# Reviewing a Nanobody Interface on L-Rhamnose Mutarotase

The most distinctive residue at this site is a phenylalanine on a target strand, an exposed aromatic ring that the nanobody's second binding loop (CDR2) leans against. The target is an enterobacterial L-rhamnose mutarotase, an enzyme that interconverts the anomers of L-rhamnose. Every effect on binding described here comes from structure modelling, not from a laboratory measurement.

Target sequence: MIRKAFVMQVNPDAHEEYQRRHNPIWPELEAVLKSHGAHNYAIYLDKARNLLFAMVEIESEERWNAVASTDVCQRWWKYMTDVMPAKEGANKSPNAKKRLCK

Starting nanobody: DVQLVESGGGLVQAGGSLRVSCAASGRTFDILIMGWFRQAPGKEREFVAAIILTVDITYYADSVKGRFTISRDSAKNTVYLQMNSLKPEDTAVYYCAAILLYGGEIEVFGDDYDYWGQGTQVTVSS

Backbone model:
């Protein structure tokens, strides 16, 4: 198993909505993550700093990277755009290979 | 722009200790994460440790957990890597790296950090 850790931002006025959308996440998203070998996916919110800290264990990089190209992940990412900052000055838009669901 | 300068590398006997430092200068206000990577001859560069500067949350590679400690000087944009119980397999060039906060997703263990130092050699003799 490979450990992945991510740091993300949430909009200052969207903490409760972010948490609501993750309790629970869409069943189809959970199924896509499992079928691509993701385990123990956890996200913690630091409300004081609007930071999200995520950890996940994955079976392979290739299967993990393939999650981003799924229809479910693309729909989830679009759904989450109003609670998270737009990506600026970073890698390219939603089809970037490093973009992850969550 | 950010410049990173490592220092403190050298030769040390197995079982010994060494502390390396990384000083950040330039546009340092936006730095979110500073980390250490290492590359041994003939091997891929690998993650060693990282610290989230706003909250002092730390991450370690399994191979160094319990032996290495990342810390920072709260008054400076300087991070330290205290390396204890050193082994010959810790021999590598150690690189400091930094990620700025953009909005979007940052992969802590990945090696696509925004800025990199030139590296400092650590050699552990048996």
């Amino acid at each position: 198993m490979i450990r992945k850790a991510f740091v993300m931002q949430v909009n200052p006025d969207a903490h409760e909505e972010y948490q609501r959308r993750h309790n629970p996440i869409w069943p189809e998203l959970e199924a896509v993550l499992k079928s691509h070998g993701a385990h123990n996916y956890a996200i913690y919110l630091d409300k004081a700093r609007n930071l999200l800290f995520a950890m996940v264990e994955i079976e392979s990089e290739e299967r993990w990277n393939a999650v981003a190209s799924t229809d479910v992940c693309q729909r989830w990412w679009k759904y989450m755009t109003d609670v998270m900052p737009a990506k600026e000055g970073a890698n390219k838009s939603p089809n970037a290979k490093k973009r992850l669901c969550k | 722009d950010v410049q990173l300068v490592e220092s403190g590398g050298g030769l040390v006997q197995a079982g010994g200790s060494l502390r390396v430092s990384c000083a950040a200068s330039g546009r340092t206000f936006d730095i979110l994460i500073m980390g250490w990577f290492r590359q041994a001859p003939g091997k891929e560069r690998e993650f060693v440790a990282a610290i989230i500067l706003t909250v002092d949350i730390t991450y370690y590679a399994d191979s160094v957990k319990g032996r290495f400690t990342i810390s920072r000087d709260s008054a400076k944009n300087t991070v330290y890597l205290q390396m204890n119980s050193l082994k010959p397999e810790d021999t590598a060039v150690y690189y400091c790296a930094a990620i700025l906060l953009y909005g979007g997703e940052i992969e802590v263990f990945g090696d696509d950090y925004d800025y990199w130092g030139q590296g400092t050699q650590v050699t552990v003799s048996s």

Residues are numbered sequentially along each chain, not by an antibody scheme. The phenylalanine is target F53, and binder I52, V55 and I57 packed on it. Binder CDR3 ran along the target strand from R3 to V7, with backbone hydrogen bonds from I106 to V7 and from V108 to A5. Charge framed this greasy centre: binder D62 paired with target R3, E107 with K4, and D112 with K98.

## 1. Y102->W and E107->D

This candidate made two CDR3 changes, and predicted affinity stayed about level, so the starting design remained the incumbent. Y102 had only grazed target Q9 and E88, whereas W102 packed on K92. D107 kept the salt bridge to K4 and the packing on F6, but lost E107's packing on K4. Aspartate is shorter with the same charge, which may be why the ion pair survived. The D112 salt bridge to K98 disappeared.

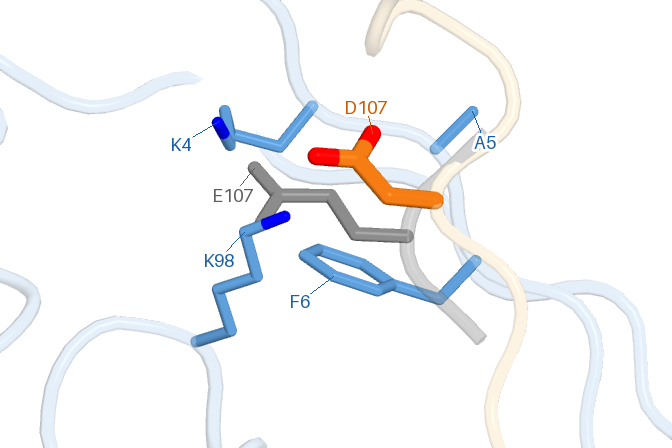
Close-up of E107->D, old side chain gray and new one orange, with target residues K4, A5, F6 and K98 in blue. The close-ups each come from a single predicted structure, whose polar contacts are dashed; the text goes by what most predictions agree on, which may be fewer bonds.

## 2. I57->R

With this single CDR2 change, computed binding went up plainly, and the candidate became the incumbent. I57 had packed on target F53, and R57 did the same. Arginine probably suits the spot because its positive charge can interact favorably with an aromatic ring. The gain came even though the D112 salt bridge to K98 was absent from the model.

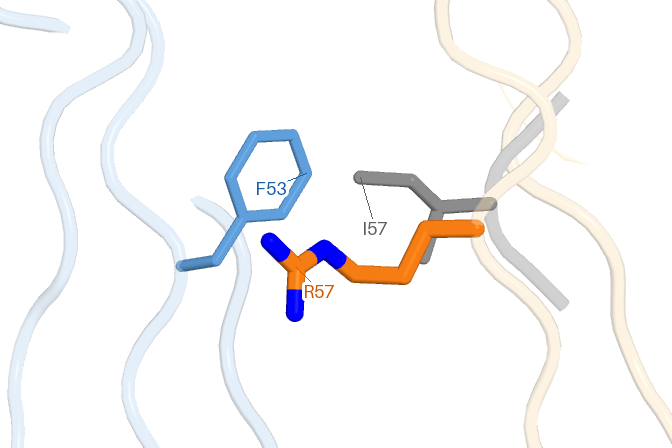
Close-up of I57->R beside target F53.

## 3. Y102->E and F109->Y

Two CDR3 changes were made here, and the prediction hardly moved; the incumbent stayed. Residue 102 was loosely placed before and after: Y102 brushed Q9, K87, E88 and K92, while E102 brushed Q9 and A90. Y109 packed on R3, K4 and A5 exactly as F109 had. Both are aromatic and similar in size, which probably explains the preserved contacts.

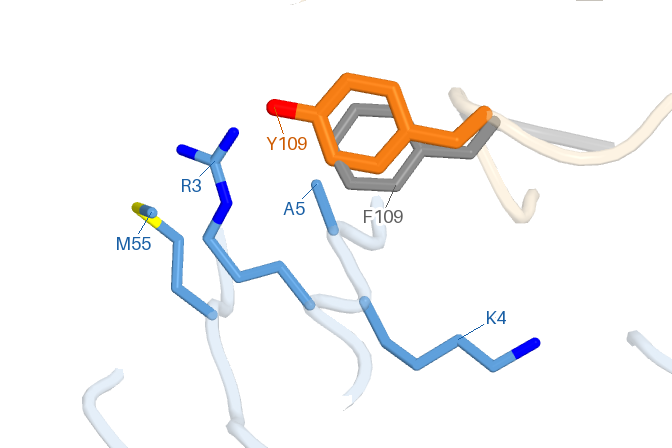
Close-up of F109->Y with target residues R3, K4, A5 and M55.

## 4. I52->V and G103->P

This candidate paired a CDR2 change with one in CDR3. It is expected to enhance affinity by a large margin, and it took over as the incumbent. V52 still packed on target F53, as I52 had. G103's backbone hydrogen bond to Q9 was lost, and P103 only skimmed Q9, P85, A86 and K87, but the neighboring Y102 now made a backbone hydrogen bond to Q9. L32, in CDR1, also packed on V7. These shifts may have contributed, though the two changes cannot be credited separately.

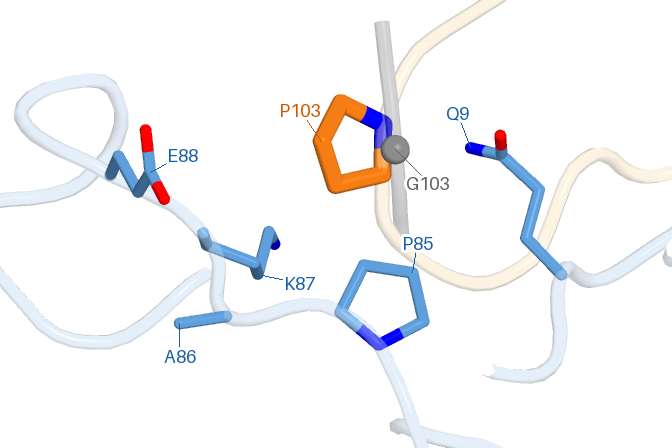
Close-up of G103->P with target residues Q9, P85, A86, K87 and E88.

## 5. V52->L and Y102->S

One change in CDR2 and one in CDR3 reduced predicted affinity plainly, so the incumbent held. S102 kept the backbone hydrogen bond to Q9. L52 reached V7 as well as F53, yet R57 no longer packed on F53, and E107 lost its salt bridge to K4. The larger leucine may have crowded its neighbors, although Y102->S could also have played a part.

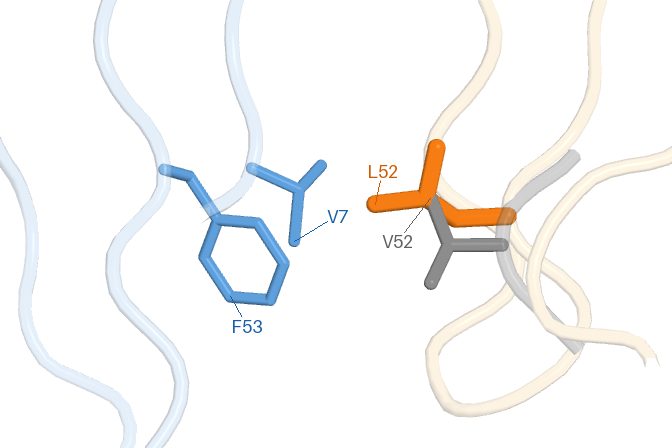
Close-up of V52->L with target residues V7 and F53.

## 6. Y59->H

After this lone CDR2 change, computed binding fell steeply, and the incumbent stayed. Y59 had packed on target A5; H59 made only slight contact with it. Histidine is smaller and more polar than tyrosine, so it probably covered the alanine less well. New packing of Y102 on A96 did not make up for that in the prediction.

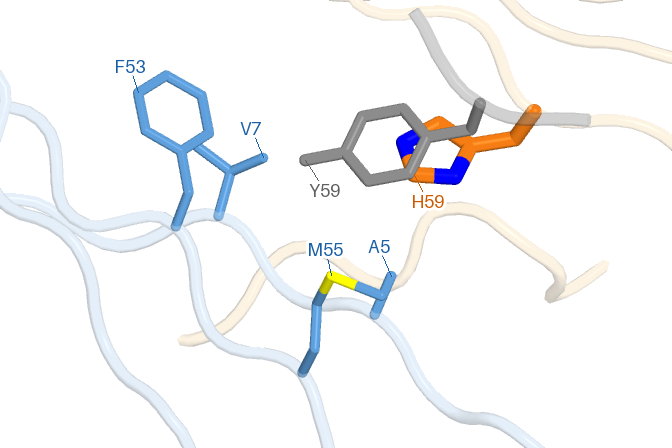
Close-up of Y59->H with target residues A5, V7, F53 and M55.

## 7. L32->V and I106->V

Here a CDR1 and a CDR3 residue were both trimmed to valine, and predicted affinity dropped severely; the incumbent was kept. L32 and I106 had both packed on target V7. V32 turned to L51 and F53 instead, while V106 kept its backbone pairing with V7 but not the side-chain packing. The whole binding pose shifted, and V55 came away from R49 and F53. Smaller side chains may have left V7 poorly covered, but the two changes were not tested apart.

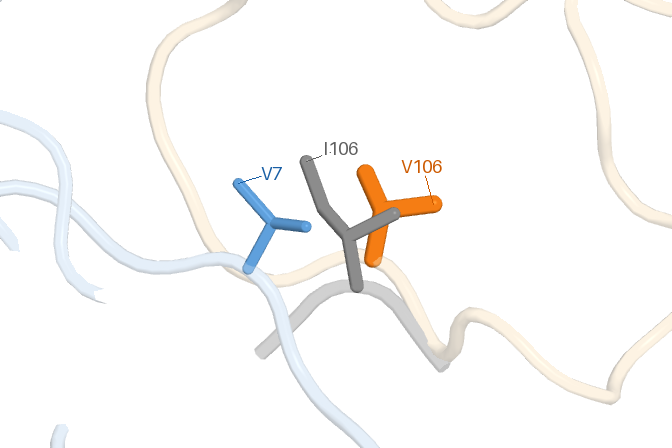
Close-up of I106->V with target residue V7.

## 8. I33->V and T54->S

This candidate combined a CDR1 change with a CDR2 change. It is expected to reduce affinity plainly, so the incumbent was retained. I33 had only grazed target V7, and V33 had no steady contact. S54 preserved T54's backbone hydrogen bond to R49, and Y102 gained packing on S93. So little was lost that the contacts do not really explain the decline.

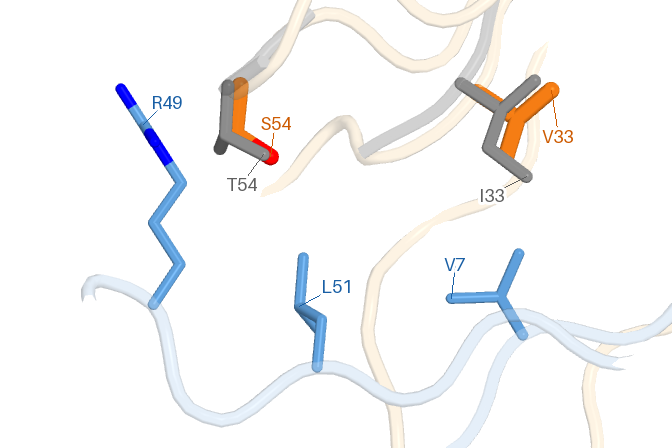
Close-up of T54->S and I33->V with target residues V7, R49 and L51.

## 9. V52->I, Y59->F, E105->W and F109->Y

Four changes across CDR2 and CDR3 brought computed binding down plainly, and the incumbent stood. I52, F59 and Y109 all kept the packing of the residues they replaced. E105 had paired with target R99 and hydrogen-bonded to the backbone of L100; W105 gave up both for broad packing over residues including F6, M8 and L100. Meanwhile L32 left V7 and V55 left F53. Tryptophan's bulk may have pushed other contacts aside, but no single change can be blamed.

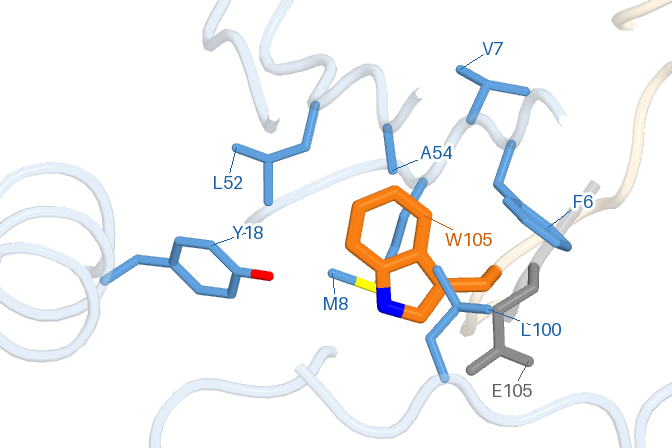
Close-up of E105->W with target residues F6, V7, M8, Y18, L52, A54 and L100.

## 10. Y102->I and G104->V

For these adjacent CDR3 changes, the model predicted a large loss of affinity, leaving the incumbent in place. Y102's backbone hydrogen bond to target Q9 was gone, and I102 merely grazed that residue. V104 packed on K87, where G104 had lightly touched V7 and M8. Packing by L32 and I106 on V7, and by L101 on Q9, also vanished. Added bulk at the glycine may have disturbed the loop, though Y102->I is an equally open explanation.

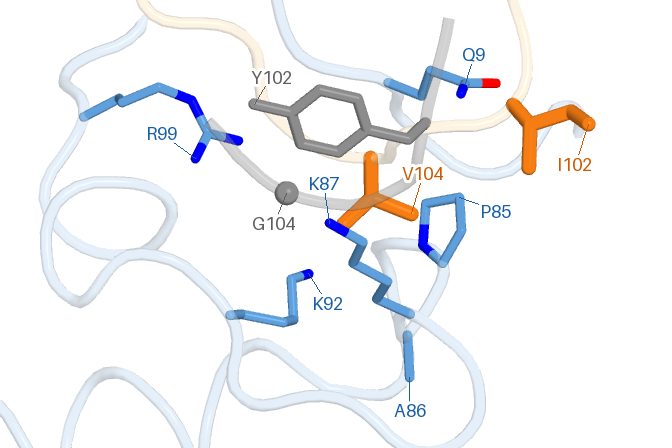
Close-up of G104->V and Y102->I with target residues Q9, P85, A86, K87, K92 and R99.

## 11. V108->T and F109->W

These two changes, near the end of the CDR3 stretch along the target strand, sent predicted affinity sharply down; the incumbent remained. V108 had paired backbone to backbone with A5 and packed on it, while F109 covered R3, K4 and A5. The model gave no trustworthy placement for the altered binder, so its contacts cannot be read and the cause stays open.

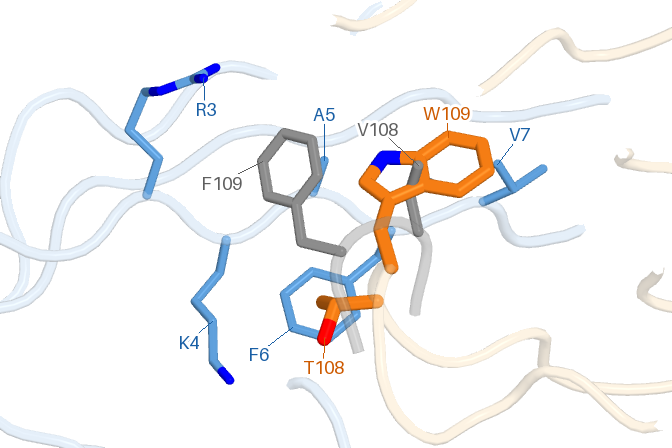
Close-up of F109->W and V108->T, laid onto the earlier design's pose, with target residues R3, K4, A5, F6 and V7.

## 12. T54->V

This single CDR2 change left the prediction essentially where it was, and the incumbent did not change. T54 had made a backbone hydrogen bond to target R49. V54 lost that bond but packed on the same arginine. The less polar side chain apparently offered a roughly even trade.

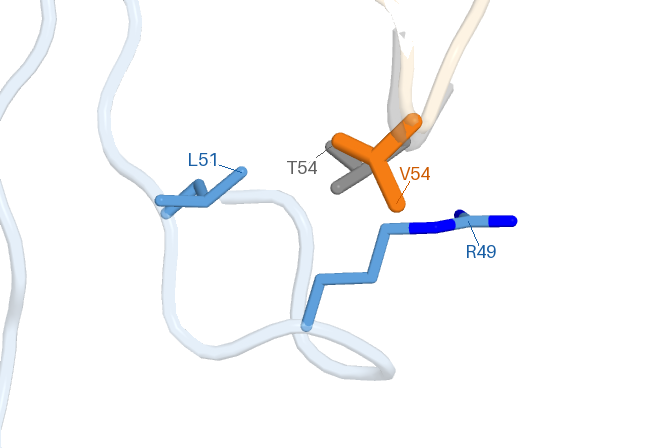
Close-up of T54->V with target residues R49 and L51.

## 13. L32->Y and R57->Y

With tyrosine placed in both CDR1 and CDR2, computed binding collapsed, and the incumbent was kept. Y32 packed on target V7, as L32 had, and added L51. Y57, however, had no steady contact, so R57's packing on F53 was lost. T54's backbone bond to R49 and the packing of L101 and I106 went too. The bulkier Y32 may have displaced its neighbors, but the two changes remain entangled.

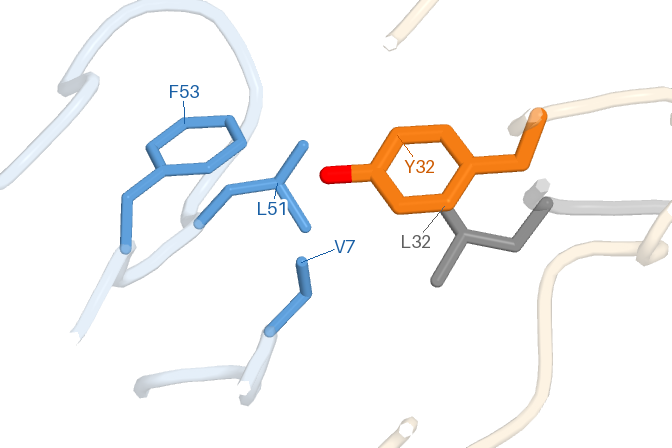
Close-up of L32->Y with target residues V7, L51 and F53.

## 14. I33->L, T54->V, Y102->N and E105->P

These four changes spanned all three binding loops. Together they are expected to enhance affinity plainly, making this candidate the incumbent. L33 had no steady contact, whereas V54 both packed on target R49 and kept the backbone hydrogen bond to it. N102 retained the backbone bond to Q9. P105 gave up E105's polar links to R99 and L100 but still packed on M8 and L100. Less polar surface facing that greasy patch may have helped; the credit cannot be divided.

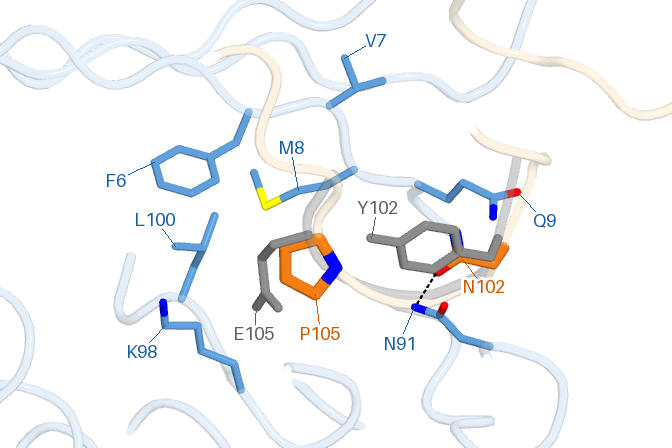
Close-up of E105->P and Y102->N with target residues F6, V7, M8, Q9, N91, K98 and L100.

## 15. N102->P and D112->N

Two CDR3 changes caused a large fall in predicted affinity, so the incumbent held. N102's backbone hydrogen bond to target Q9 was lost, with P102 only brushing Q9 and N91. N112 still bonded to N95, now through its backbone. P103 came off P85, and I106 came off V7. Losing the polar link to Q9 may have hurt, though D112->N was not isolated.

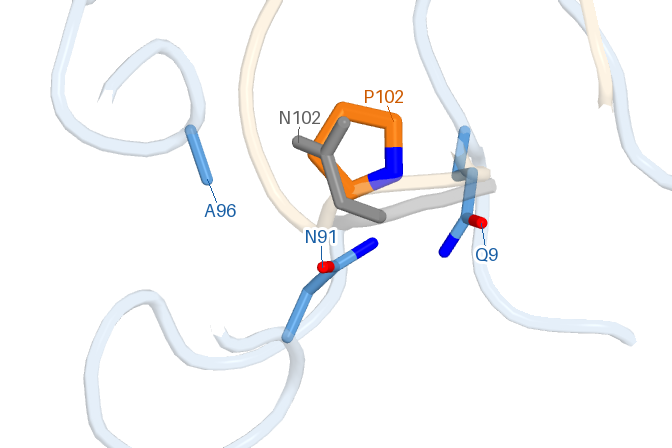
Close-up of N102->P with target residues Q9, N91 and A96.

## 16. V54->I, Y59->T, L101->F and V108->T

This candidate carried two changes in CDR2 and two in CDR3, and its computed binding fell drastically; the incumbent was unchanged. Those positions had covered target R49, A5 and Q9, with V108 also pairing with A5 through its backbone. No reliable pose emerged, so neither the new contacts nor the share of each change can be judged.

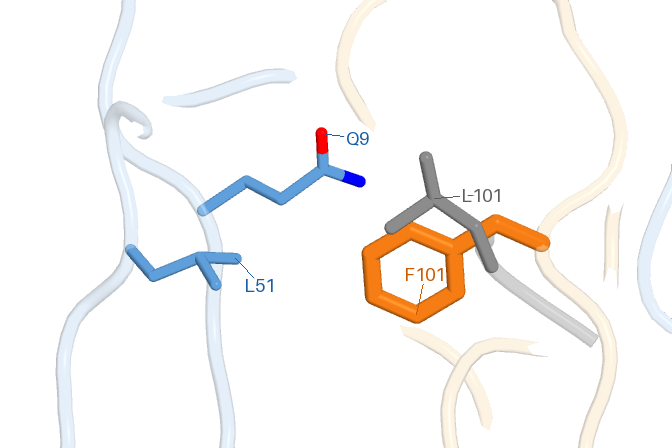
Close-up of L101->F, laid onto the earlier design's pose, with target residues Q9 and L51.

## 17. P103->E

This one CDR3 change lowered predicted affinity plainly, leaving the incumbent standing. P103 had packed on target P85, and E103 still did. Glutamate adds a negative charge, but the contacts show no clear penalty from it and do not explain the drop.

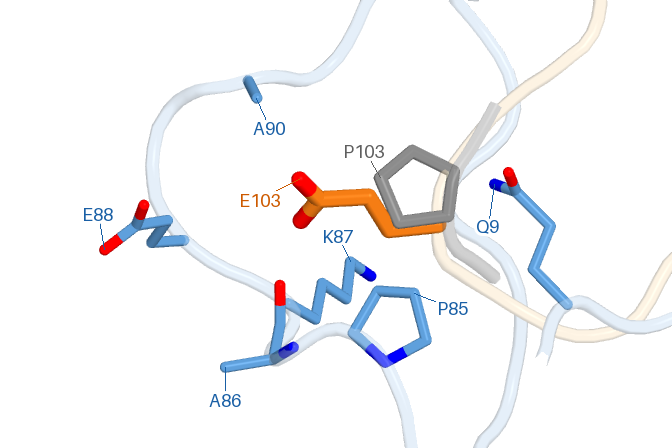
Close-up of P103->E with target residues Q9, P85, A86, K87, E88 and A90.

## What this target wants from a binder

The best design overall was the candidate from trial 14, with a predicted affinity far above that of the starting nanobody.

Final nanobody: DVQLVESGGGLVQAGGSLRVSCAASGRTFDILLMGWFRQAPGKEREFVAAIVLVVDRTYYADSVKGRFTISRDSAKNTVYLQMNSLKPEDTAVYYCAAILLNPGPIEVFGDDYDYWGQGTQVTVSS

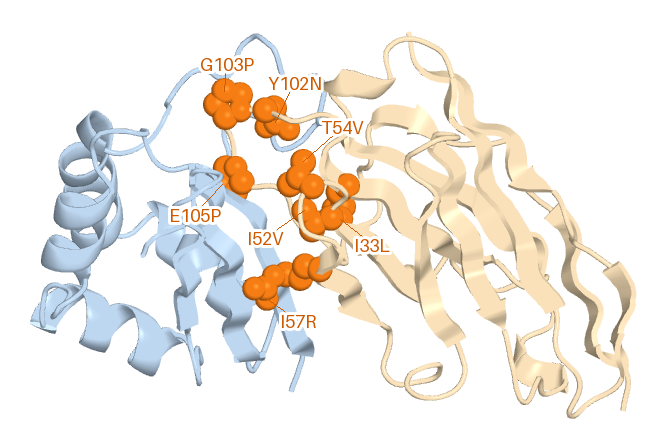
The whole final complex, target pale blue and binder pale orange, with side chains that differ from the start shown as orange spheres.

The predictions favor a greasy centre with charged edges. Over target F53, they favor a compact V52 beside R57: the I57->R gain was isolated, while larger residues at 52 lost ground only in combined candidates. Y59 should stay, since histidine alone weakened predicted binding sharply. L32 and I106 appear well sized for V7, though their replacements were never tested singly.

Along the target strand, keeping V108 and its backbone pairing with A5 looks prudent, as does an aromatic residue at 109; tyrosine there was tolerated in one pair of changes, while tryptophan appeared only in a failed pair. E107 suits K4, and D62 suits R3. At 54, threonine and valine were nearly interchangeable when tested alone.

Near Q9, residue 102 seems to matter mainly for its backbone bond, and both candidates that lost that bond from the incumbent fell steeply. P103 is favored over glutamate, even without a clear contact-based reason. P105 belongs to the best combination, but its own contribution is unknown. The main things to avoid are polar or undersized replacements at Y59, added bulk around V52, and changes that cost CDR3 its hold on V7 and Q9.